Scientist: The target is bacterial tRNA pseudouridine synthase A: MNIKLIVEYDGTRYHGWQTQPNTATIQETLEKAISTFLGTPTKVTGSGRTDAGVHALGQVVNFHCEREYTPHRMRRALNALTPEDITIKEVEVVPEEFDARRDGRCRVYEYWILNRPTASPFYLNRALHVHEPLDVAAMQHAIECLVGKHDFSSFRAAGCDALSPVREVYQISLKKRGELWVFRIEATAFLRHMVRNIIGTLLEVGRGARTVENFSRLLVNRDRTQAGPTATPQGLYLVEVRY

The starting design is a 94-residue minibinder: SAEEEFEPMAANFFALIKELYEKYMDPEASLEDRVWLLRWMIRGLQFLIEDAENHGLEANPIYEKSKRMKEALEKELPIVEAALEEEKRRKSGQ

Computed backbone of the complex, before any changes:
């Protein structure tokens, strides 16, 4: 059978999604829990990689197993086999041909910013604290140009293996949610560090160090060295994958 | 059946718990890691207890084994938690 999971995790203690030697990763931890439950080595497919320290509210995973289990019993067992910073929210039997990475049509990320003079213990590893005043209206104007199909080379990290830097952004916003400013972006897929590079550059706009016009020119400059520094990972969440 | 699934599943859970306990006993393990490992092992044992209860398997020796192991770890947890809180106070007083 083919099993789809919706997975939530606090990425703070992990060196990202992708299995690596001698480091704790989300993928390896999930594979260990699933392999333990099934009693056989089992590999998973994830909808997308998240960087070290990045969180997820809705990572999608699938794996194949030969034995039938009720989704309810499997969810309870897997949650007992994962550490406290990883939660299996949903378990679903899906068609054998379903692939969480290939079949994903849209990925949704949020970046959480706490903009106030003081830090908060409630967001220590859950948002980026920015103590300086931000010109949020300028930031909101700057992101408007990112909607649509563009070459995002200016926001791509070195070592990105993507064959094309072209991505389609369906929707983007920066809105207040309680004490947070929440950046939200919906796209087909993302380049390495793309969202965090957008945020790092957008913060320069918010601080008055970069104009809205200069920000928009980054889509035609196609030069990563002209964009801002990569924002820290603790503010970034993989929220949802649509199929 | 649920009964035929229970014993092999429990054996796999105990193998993980043994591995976690070895990490817990590592003299280089931090107090934060020890609390985290204890909570994880307790959660695994709680699942086995509840799964046995949900399927009428309380007569299976694994049920009592799981309860005894969980009780032992639950006695350790507040001791390690108190040590961690004391460590944090000393560091914040520097």
């Amino acid at each position: 059978m083919n099993i789809k999971l919706i997975v939530e995790y606090d990425g703070t203690r992990y060196h990202g999604w992708q299995t690596q030697p001698n480091t704790a990763t989300i993928q390896e931890t999930l594979e260990k829990a699933i392999s333990t439950f099934l009693g056989t080595p089992t590999k998973v497919t994830g909808s997308g990689r998240t960087d070290a320290g990045v969180h997820a509210l809705g990572q999608v995973v699938n794996f194949h197993c030969e034995r039938e289990y009720t989704p309810h019993r499997m969810r309870r067992a897997l949650n007992a086999l994962t550490p406290e910073d990883i939660t299996i929210k949903e378990v679903e039997v899906v068609p054998e041909e379903f692939d969480a990475r290939r079949d994903g049509r849209c990925r949704v990320y949020e970046y959480w910013i706490l903009n106030r003079p003081t830090a908060s213990p409630f967001y220590l590893n859950r948002a980026l604290h920015v103590h300086e005043p931000l010109d949020v209206a300028a930031m909101q104007h700057a992101i408007e140009c990112l909607v649509g199909k563009h070459d995002f080379s200016s926001f791509r990290a070195a070592g990105c293996d993507a064959l094309s830097p072209v991505r389609e952004v369906y929707q983007i916003s920066l809105k207040k949610r309680g004490e947070l400013w929440v950046f939200r972006i919906e796209a087909t897929a993302f380049l390495r560090h793309m969202v965090r590079n957008i945020i790092g550059t957008l913060l320069e706009v918010g601080r008055g160090a970069r104009t809205v016009e200069n920000f928009s020119r980054l889509l035609v400059n196609r030069d990563r060295t002209q964009a801002g520094p990569t924002a820290t990972p603790q503010g970034l969440y993989l929220v949802e994958v649509r199929y | 059946s649920a009964e035929e699934e229970f014993e092999p599943m429990a054996a796999n859970f105990f193998a993980l718990i043994k591995e976690l306990y070895e990490k817990y006993m590592d003299p280089e393990a931090s107090l934060e890691d020890r609390v985290w490992l204890l909570r994880w092992m307790i959660r695994g044992l709680q699942f086995l207890i509840e799964d046995a209860e949900n399927h009428g398997l309380e007569a299976n020796p694994i049920y009592e084994k799981s309860k005894r192991m969980k009780e032992a770890l639950e006695k350790e947890l507040p001791i390690v938690e108190a040590a961690l809180e004391e460590e944090k106070r000393r560091k914040s007083g520097q």

How does it sit?

Colleague: All structures and binding outcomes here are computed, not measured. On the binder's first helix, M9, F13 and L16 cover a hydrophobic patch formed by target F37, A77, A80 and L81. On its second, W36, W40 and R43 meet the target's T82 to E84 loop, while F47 lies against target R76, A77 and A80. Acidic binder residues pair with target R13, K32, R67, R73 and R76.

Scientist: The first step is E50->V, where binder E50 has a salt bridge to target R76. Would you anticipate weaker binding?

Colleague: No, comparable binding is predicted. Valine only grazes target R76, so the bridge seems to add little. The starting design remains the baseline.

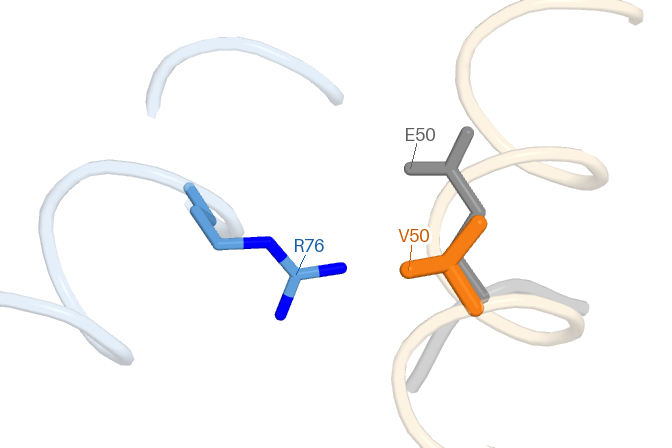
E50->V beside target R76, with the old side chain gray, the new one orange and target residues blue. Here and below, any dashes link polar atoms that lie close in one sampled model; the text follows the consensus of the predictions, so the two can differ.

Scientist: Next come R39->E and F47->M. Binder R39 skims target E84, and F47 rests on target R76, A77 and A80. Predict the consequence for engagement.

Colleague: Probably much weaker engagement, so both are dropped. No reliable pose emerges. Losing the aromatic ring or reversing the charge could be responsible.

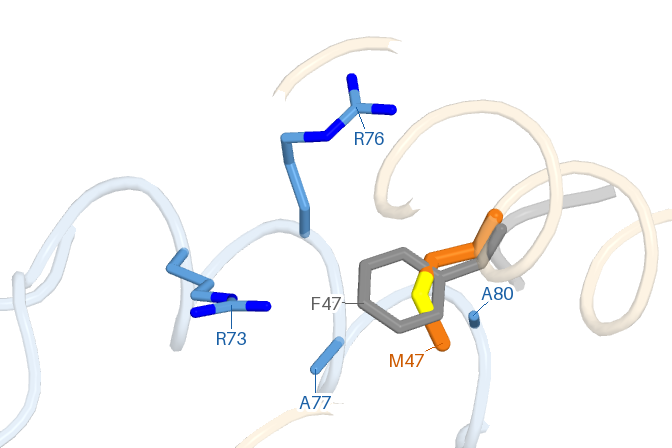
F47->M with target R73, R76, A77 and A80.

Scientist: Binder R43 hydrogen-bonds to the backbone of target N79 and T82 and touches P83 and E84, while binder H55 contacts target R73. R43->E with H55->Y: gain, loss, or wash?

Colleague: A predicted wash, so the baseline stands. Glutamate just brushes target A80, and tyrosine keeps the contact with target R73. The arginine's hydrogen bonds look dispensable, unless tyrosine compensates.

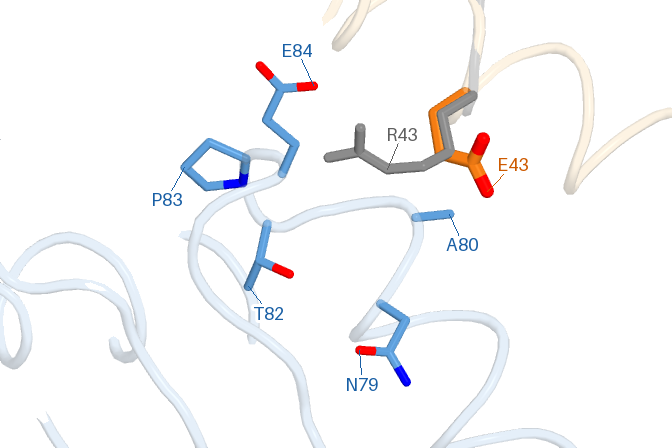
R43->E with target N79, A80, T82, P83 and E84.

Scientist: Binder L16 leans on target L81. Does the L16->Q variant hold on as well?

Colleague: Yes, and it is predicted to hold far better. Glutamine still lies against target L81 and adds a hydrogen bond to its backbone. The amide likely satisfies a polar group that leucine cannot. This becomes the baseline.

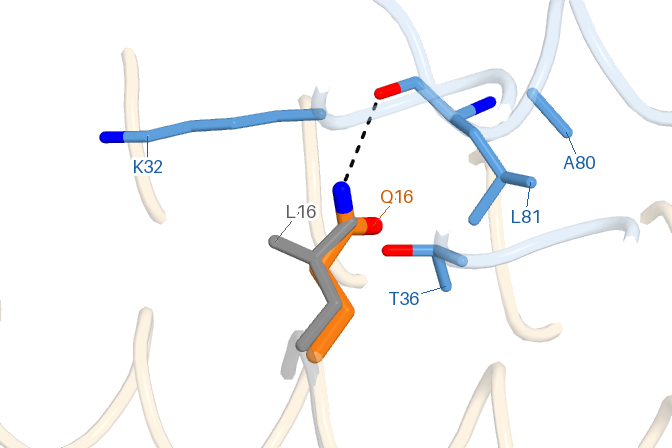
L16->Q with target K32, T36, A80 and L81.

Scientist: Q16->Y replaces that glutamine, and F47->Y alters the ring on target R76, A77 and A80. Would you anticipate weaker binding from the pair?

Colleague: Yes, much weaker binding is expected, and neither stays. Binder Y47 keeps the same partners, while Y16 touches target K32, T36 and L81 without the backbone bond. That loss is a plausible cause, though the added hydroxyl at 47 may also cost something.

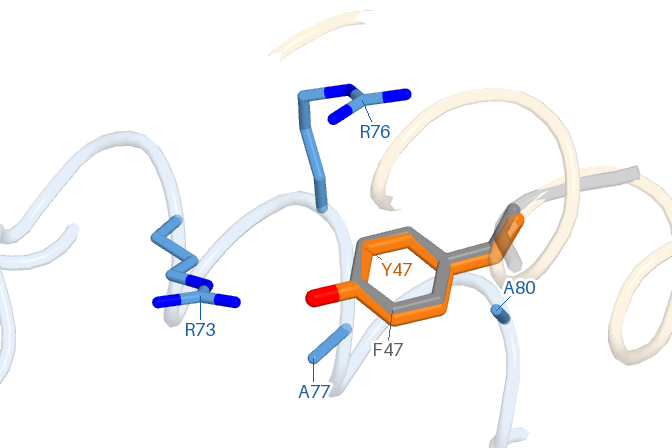
F47->Y with target R73, R76, A77 and A80.

Scientist: Binder W36 sits against target P83 and E84. What do you predict for W36->R?

Colleague: Probably stronger engagement, and it joins the baseline. Arginine lies along target R13 and E84, and binder E32 gains a salt bridge to R13. That bridge and the nearby acidic E84 may outweigh repulsion between the two arginines.

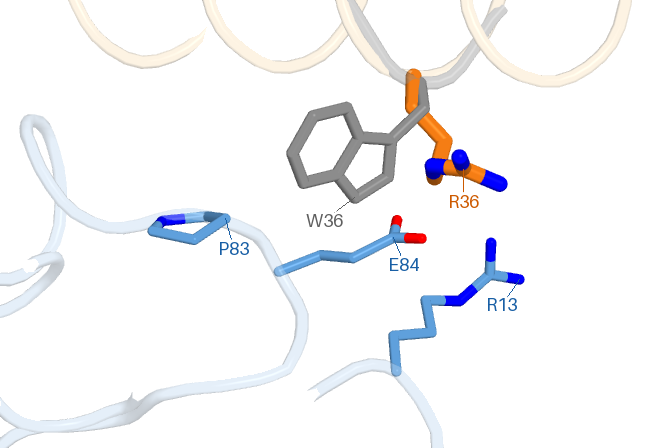
W36->R with target R13, P83 and E84.

Scientist: Binder F13 contacts target A77, A80 and L81. Binder W40 covers target L81, T82 and P83, hydrogen-bonding to the backbone of the first two. F13->Q with W40->L: gain, loss, or wash?

Colleague: A large predicted loss, so both are discarded. Glutamine reaches only target L81, and leucine hardly meets the loop. Binder Q16 also loses its backbone bond, while contacts grow near the binder's N-terminus. Removing both rings may shift how the binder sits.

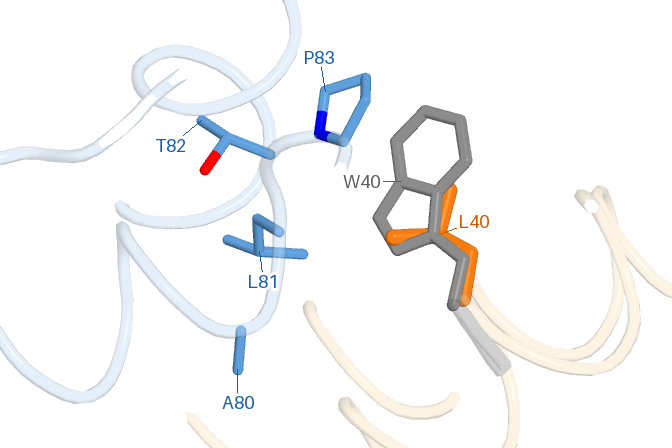
W40->L with target A80, L81, T82 and P83.

Scientist: F13->T alone changes the residue on target A77, A80 and L81. Does it hold on as well as the baseline?

Colleague: No, its modelled hold is far weaker, so F13 stays. Threonine makes only glancing contact with target L81, and is probably too small and polar to cover this patch.

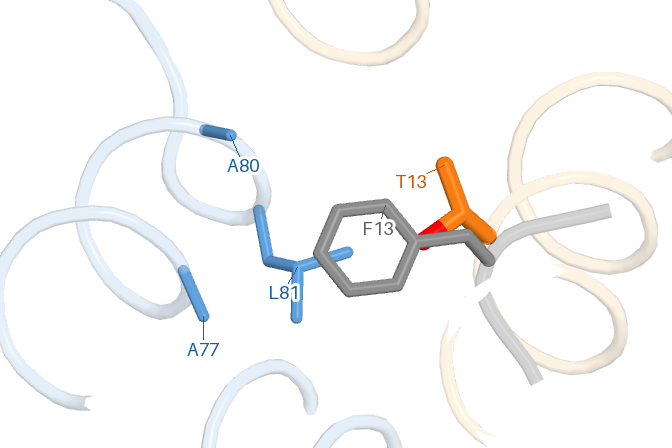
F13->T with target A77, A80 and L81.

Scientist: Binder M9 rests against target F37. Would you expect M9->N to bind less well?

Colleague: Yes, far weaker binding is predicted, and M9 is retained. Asparagine still touches target F37, but binder W40 loses its bond to the backbone of target L81. A short amide presumably suits the aromatic surface less than flexible, nonpolar methionine.

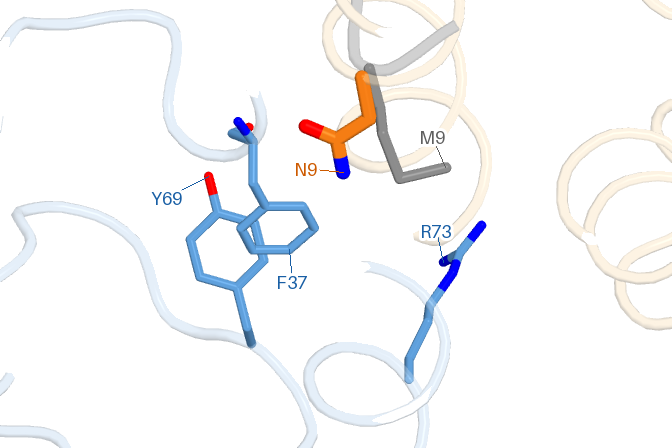
M9->N with target F37, Y69 and R73.

Scientist: W40->Q replaces the ring spanning target L81 to P83. Predict the effect on engagement.

Colleague: Probably weaker engagement, leaving the baseline unchanged. Glutamine keeps the backbone bond to target L81 but loses the one to T82, along with the packing. Binder Q16 also stops resting on L81. A hydrogen bond alone apparently cannot replace the broad ring.

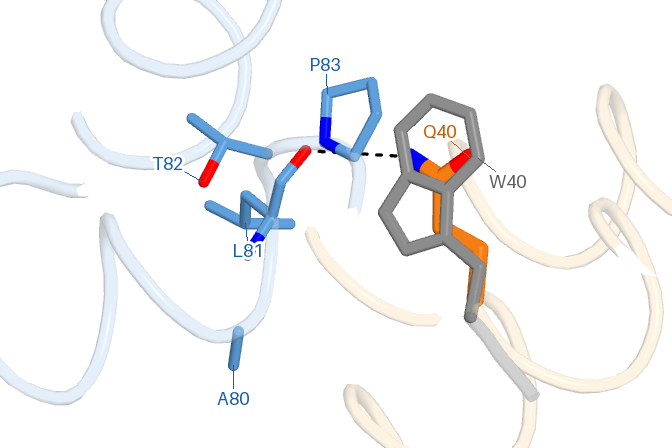
W40->Q with target A80, L81, T82 and P83.

Scientist: Quick check on E50->T, at the salt bridge to target R76: gain, loss, or wash?

Colleague: A computed wash, so E50 remains. Threonine lies against target R76, again suggesting the charge is optional.

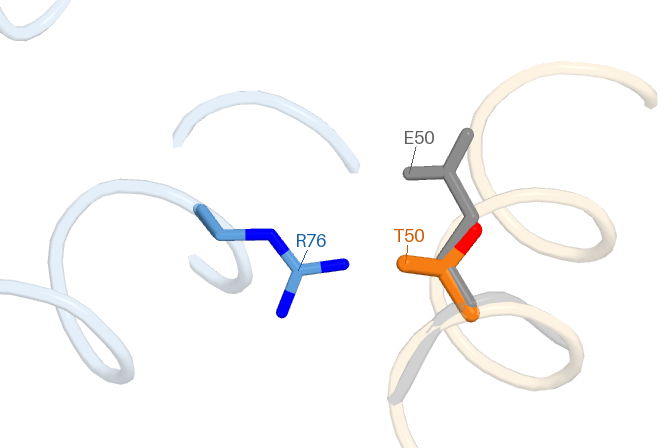
E50->T with target R76.

Scientist: Binder Q16 touches target L81 and bonds to its backbone, while binder K23 has no consistent partner in this baseline. Does Q16->V with K23->Y hold on as well?

Colleague: No, it is predicted to hold far less well, and is set aside. Valine contacts target T36 instead of L81, and tyrosine finds no lasting partner. The missing backbone bond is the likelier cause, though this step doesn't separate the substitutions.

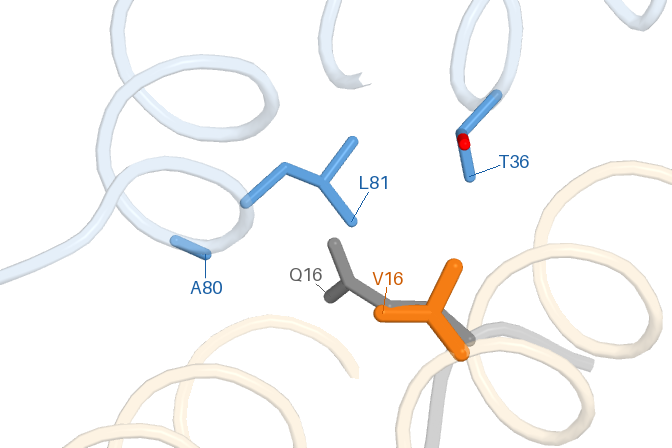
Q16->V with target T36, A80 and L81.

Scientist: Binder E5 currently forms a salt bridge with target R73, which binder H55 also touches. Would you anticipate weaker binding from E5->D with H55->L?

Colleague: No, better binding is predicted, and both enter the baseline. Aspartate pairs with target R67, leucine scarcely reaches target R73, and binder F13 loses contact with target A80. The shorter acid may suit R67, but the contacts don't clearly explain the gain, and neither substitution can take sole credit.

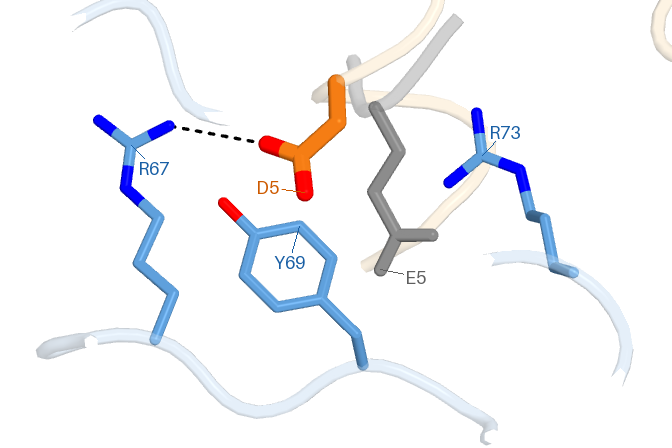
E5->D with target R67, Y69 and R73.

Scientist: Binder F47 covers target R76, A77 and A80, and binder L55 grazes target R73. Predict the consequence of F47->V with L55->I.

Colleague: Probably much weaker engagement, so neither carries forward. The pose is too uncertain to read contacts from. Valine may leave the ring's space unfilled, although isoleucine could contribute.

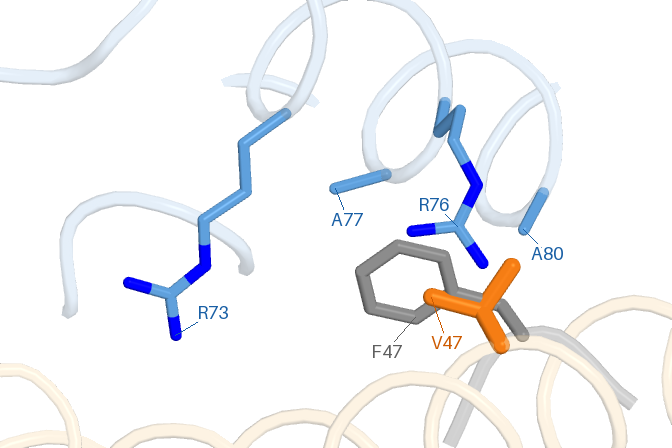
F47->V with target R73, R76, A77 and A80.

Scientist: W40->Y changes the ring bonded to target L81 and T82. Gain, loss, or wash?

Colleague: A predicted loss, so W40 stays. Tyrosine preserves the packing and the backbone bond to target L81, but not the one to T82, and binder Q16 loses its packing against L81. Tryptophan's shape seems to fit this backbone more fully.

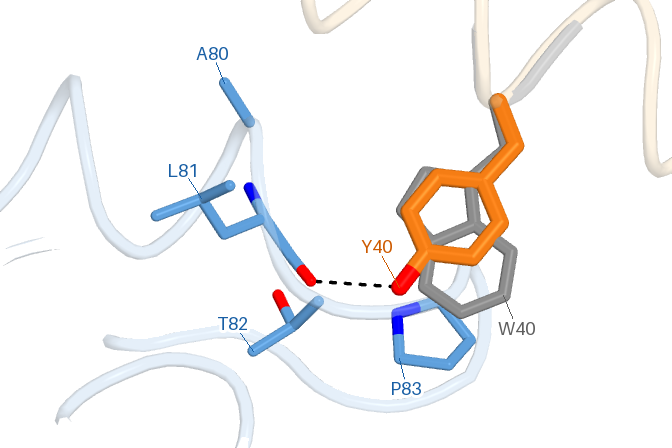
W40->Y with target A80, L81, T82 and P83.

Scientist: E50->D shortens the acid paired with target R76. Does it hold on as well?

Colleague: Yes, about as well in the prediction, and the baseline stands. The salt bridge survives, at a position that appears tolerant.

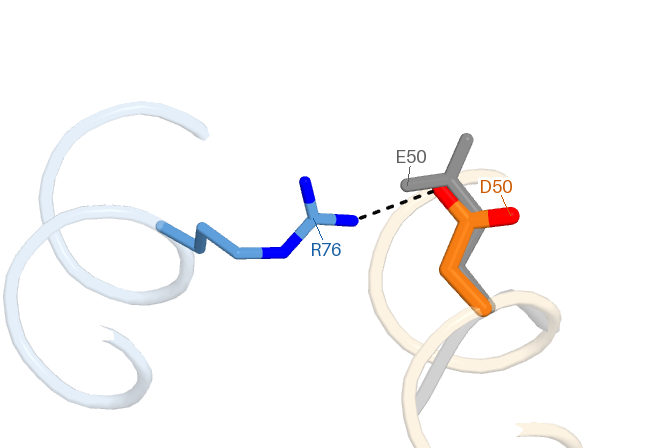
E50->D with target R76.

Scientist: Binder F13 now touches target A77 and L81. Would you anticipate weaker binding from F13->W?

Colleague: Yes, much weaker binding is expected, so F13 is kept. Tryptophan retains both contacts and reaches target F37, but binder Q16 no longer rests against target L81. The larger ring may disturb its neighbour's fit.

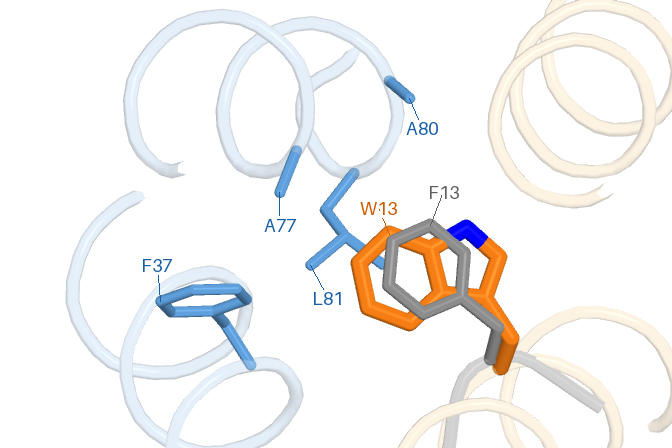
F13->W with target F37, A77, A80 and L81.

Scientist: Which design comes out best overall?

Colleague: The one carrying E5->D, L16->Q, W36->R and H55->L, predicted to bind far better than the start, with a confidently modelled interface: SAEEDFEPMAANFFAQIKELYEKYMDPEASLEDRVRLLRWMIRGLQFLIEDAENLGLEANPIYEKSKRMKEALEKELPIVEAALEEEKRRKSGQ

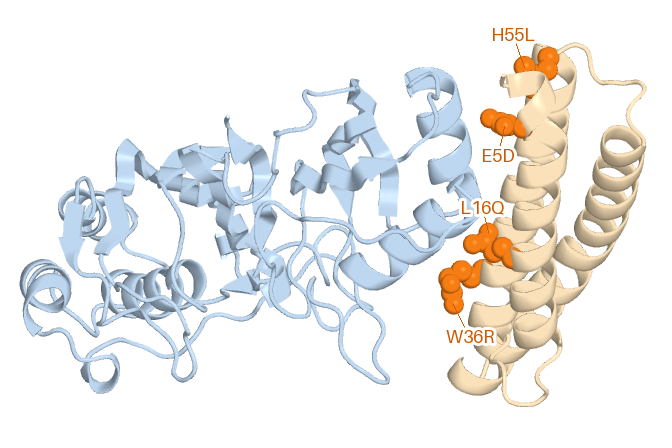
The final complex, with the target pale blue, the binder pale orange and side chains that differ from the start as orange spheres.

Scientist: What does this target want from a binder?

Colleague: The predictions favor closely fitted nonpolar packing joined to hydrogen bonds with the target's backbone. On the binder, that means methionine at 9 against target F37, phenylalanine at 13 over target A77 and L81, glutamine at 16 bonding to target L81, and tryptophan at 40 across target L81 to P83. Phenylalanine at 47 also looks worth keeping, though it is only ever changed alongside another residue.

Around that core, they favor binder R36 near target E84, and binder D5 and L55 taken together. Binder position 50 accepts either acid, valine or threonine. They disfavor a short polar residue at 9 or 13, an oversized ring at 13, and replacements at 16 or 40 that give up a hydrogen bond to the target's backbone.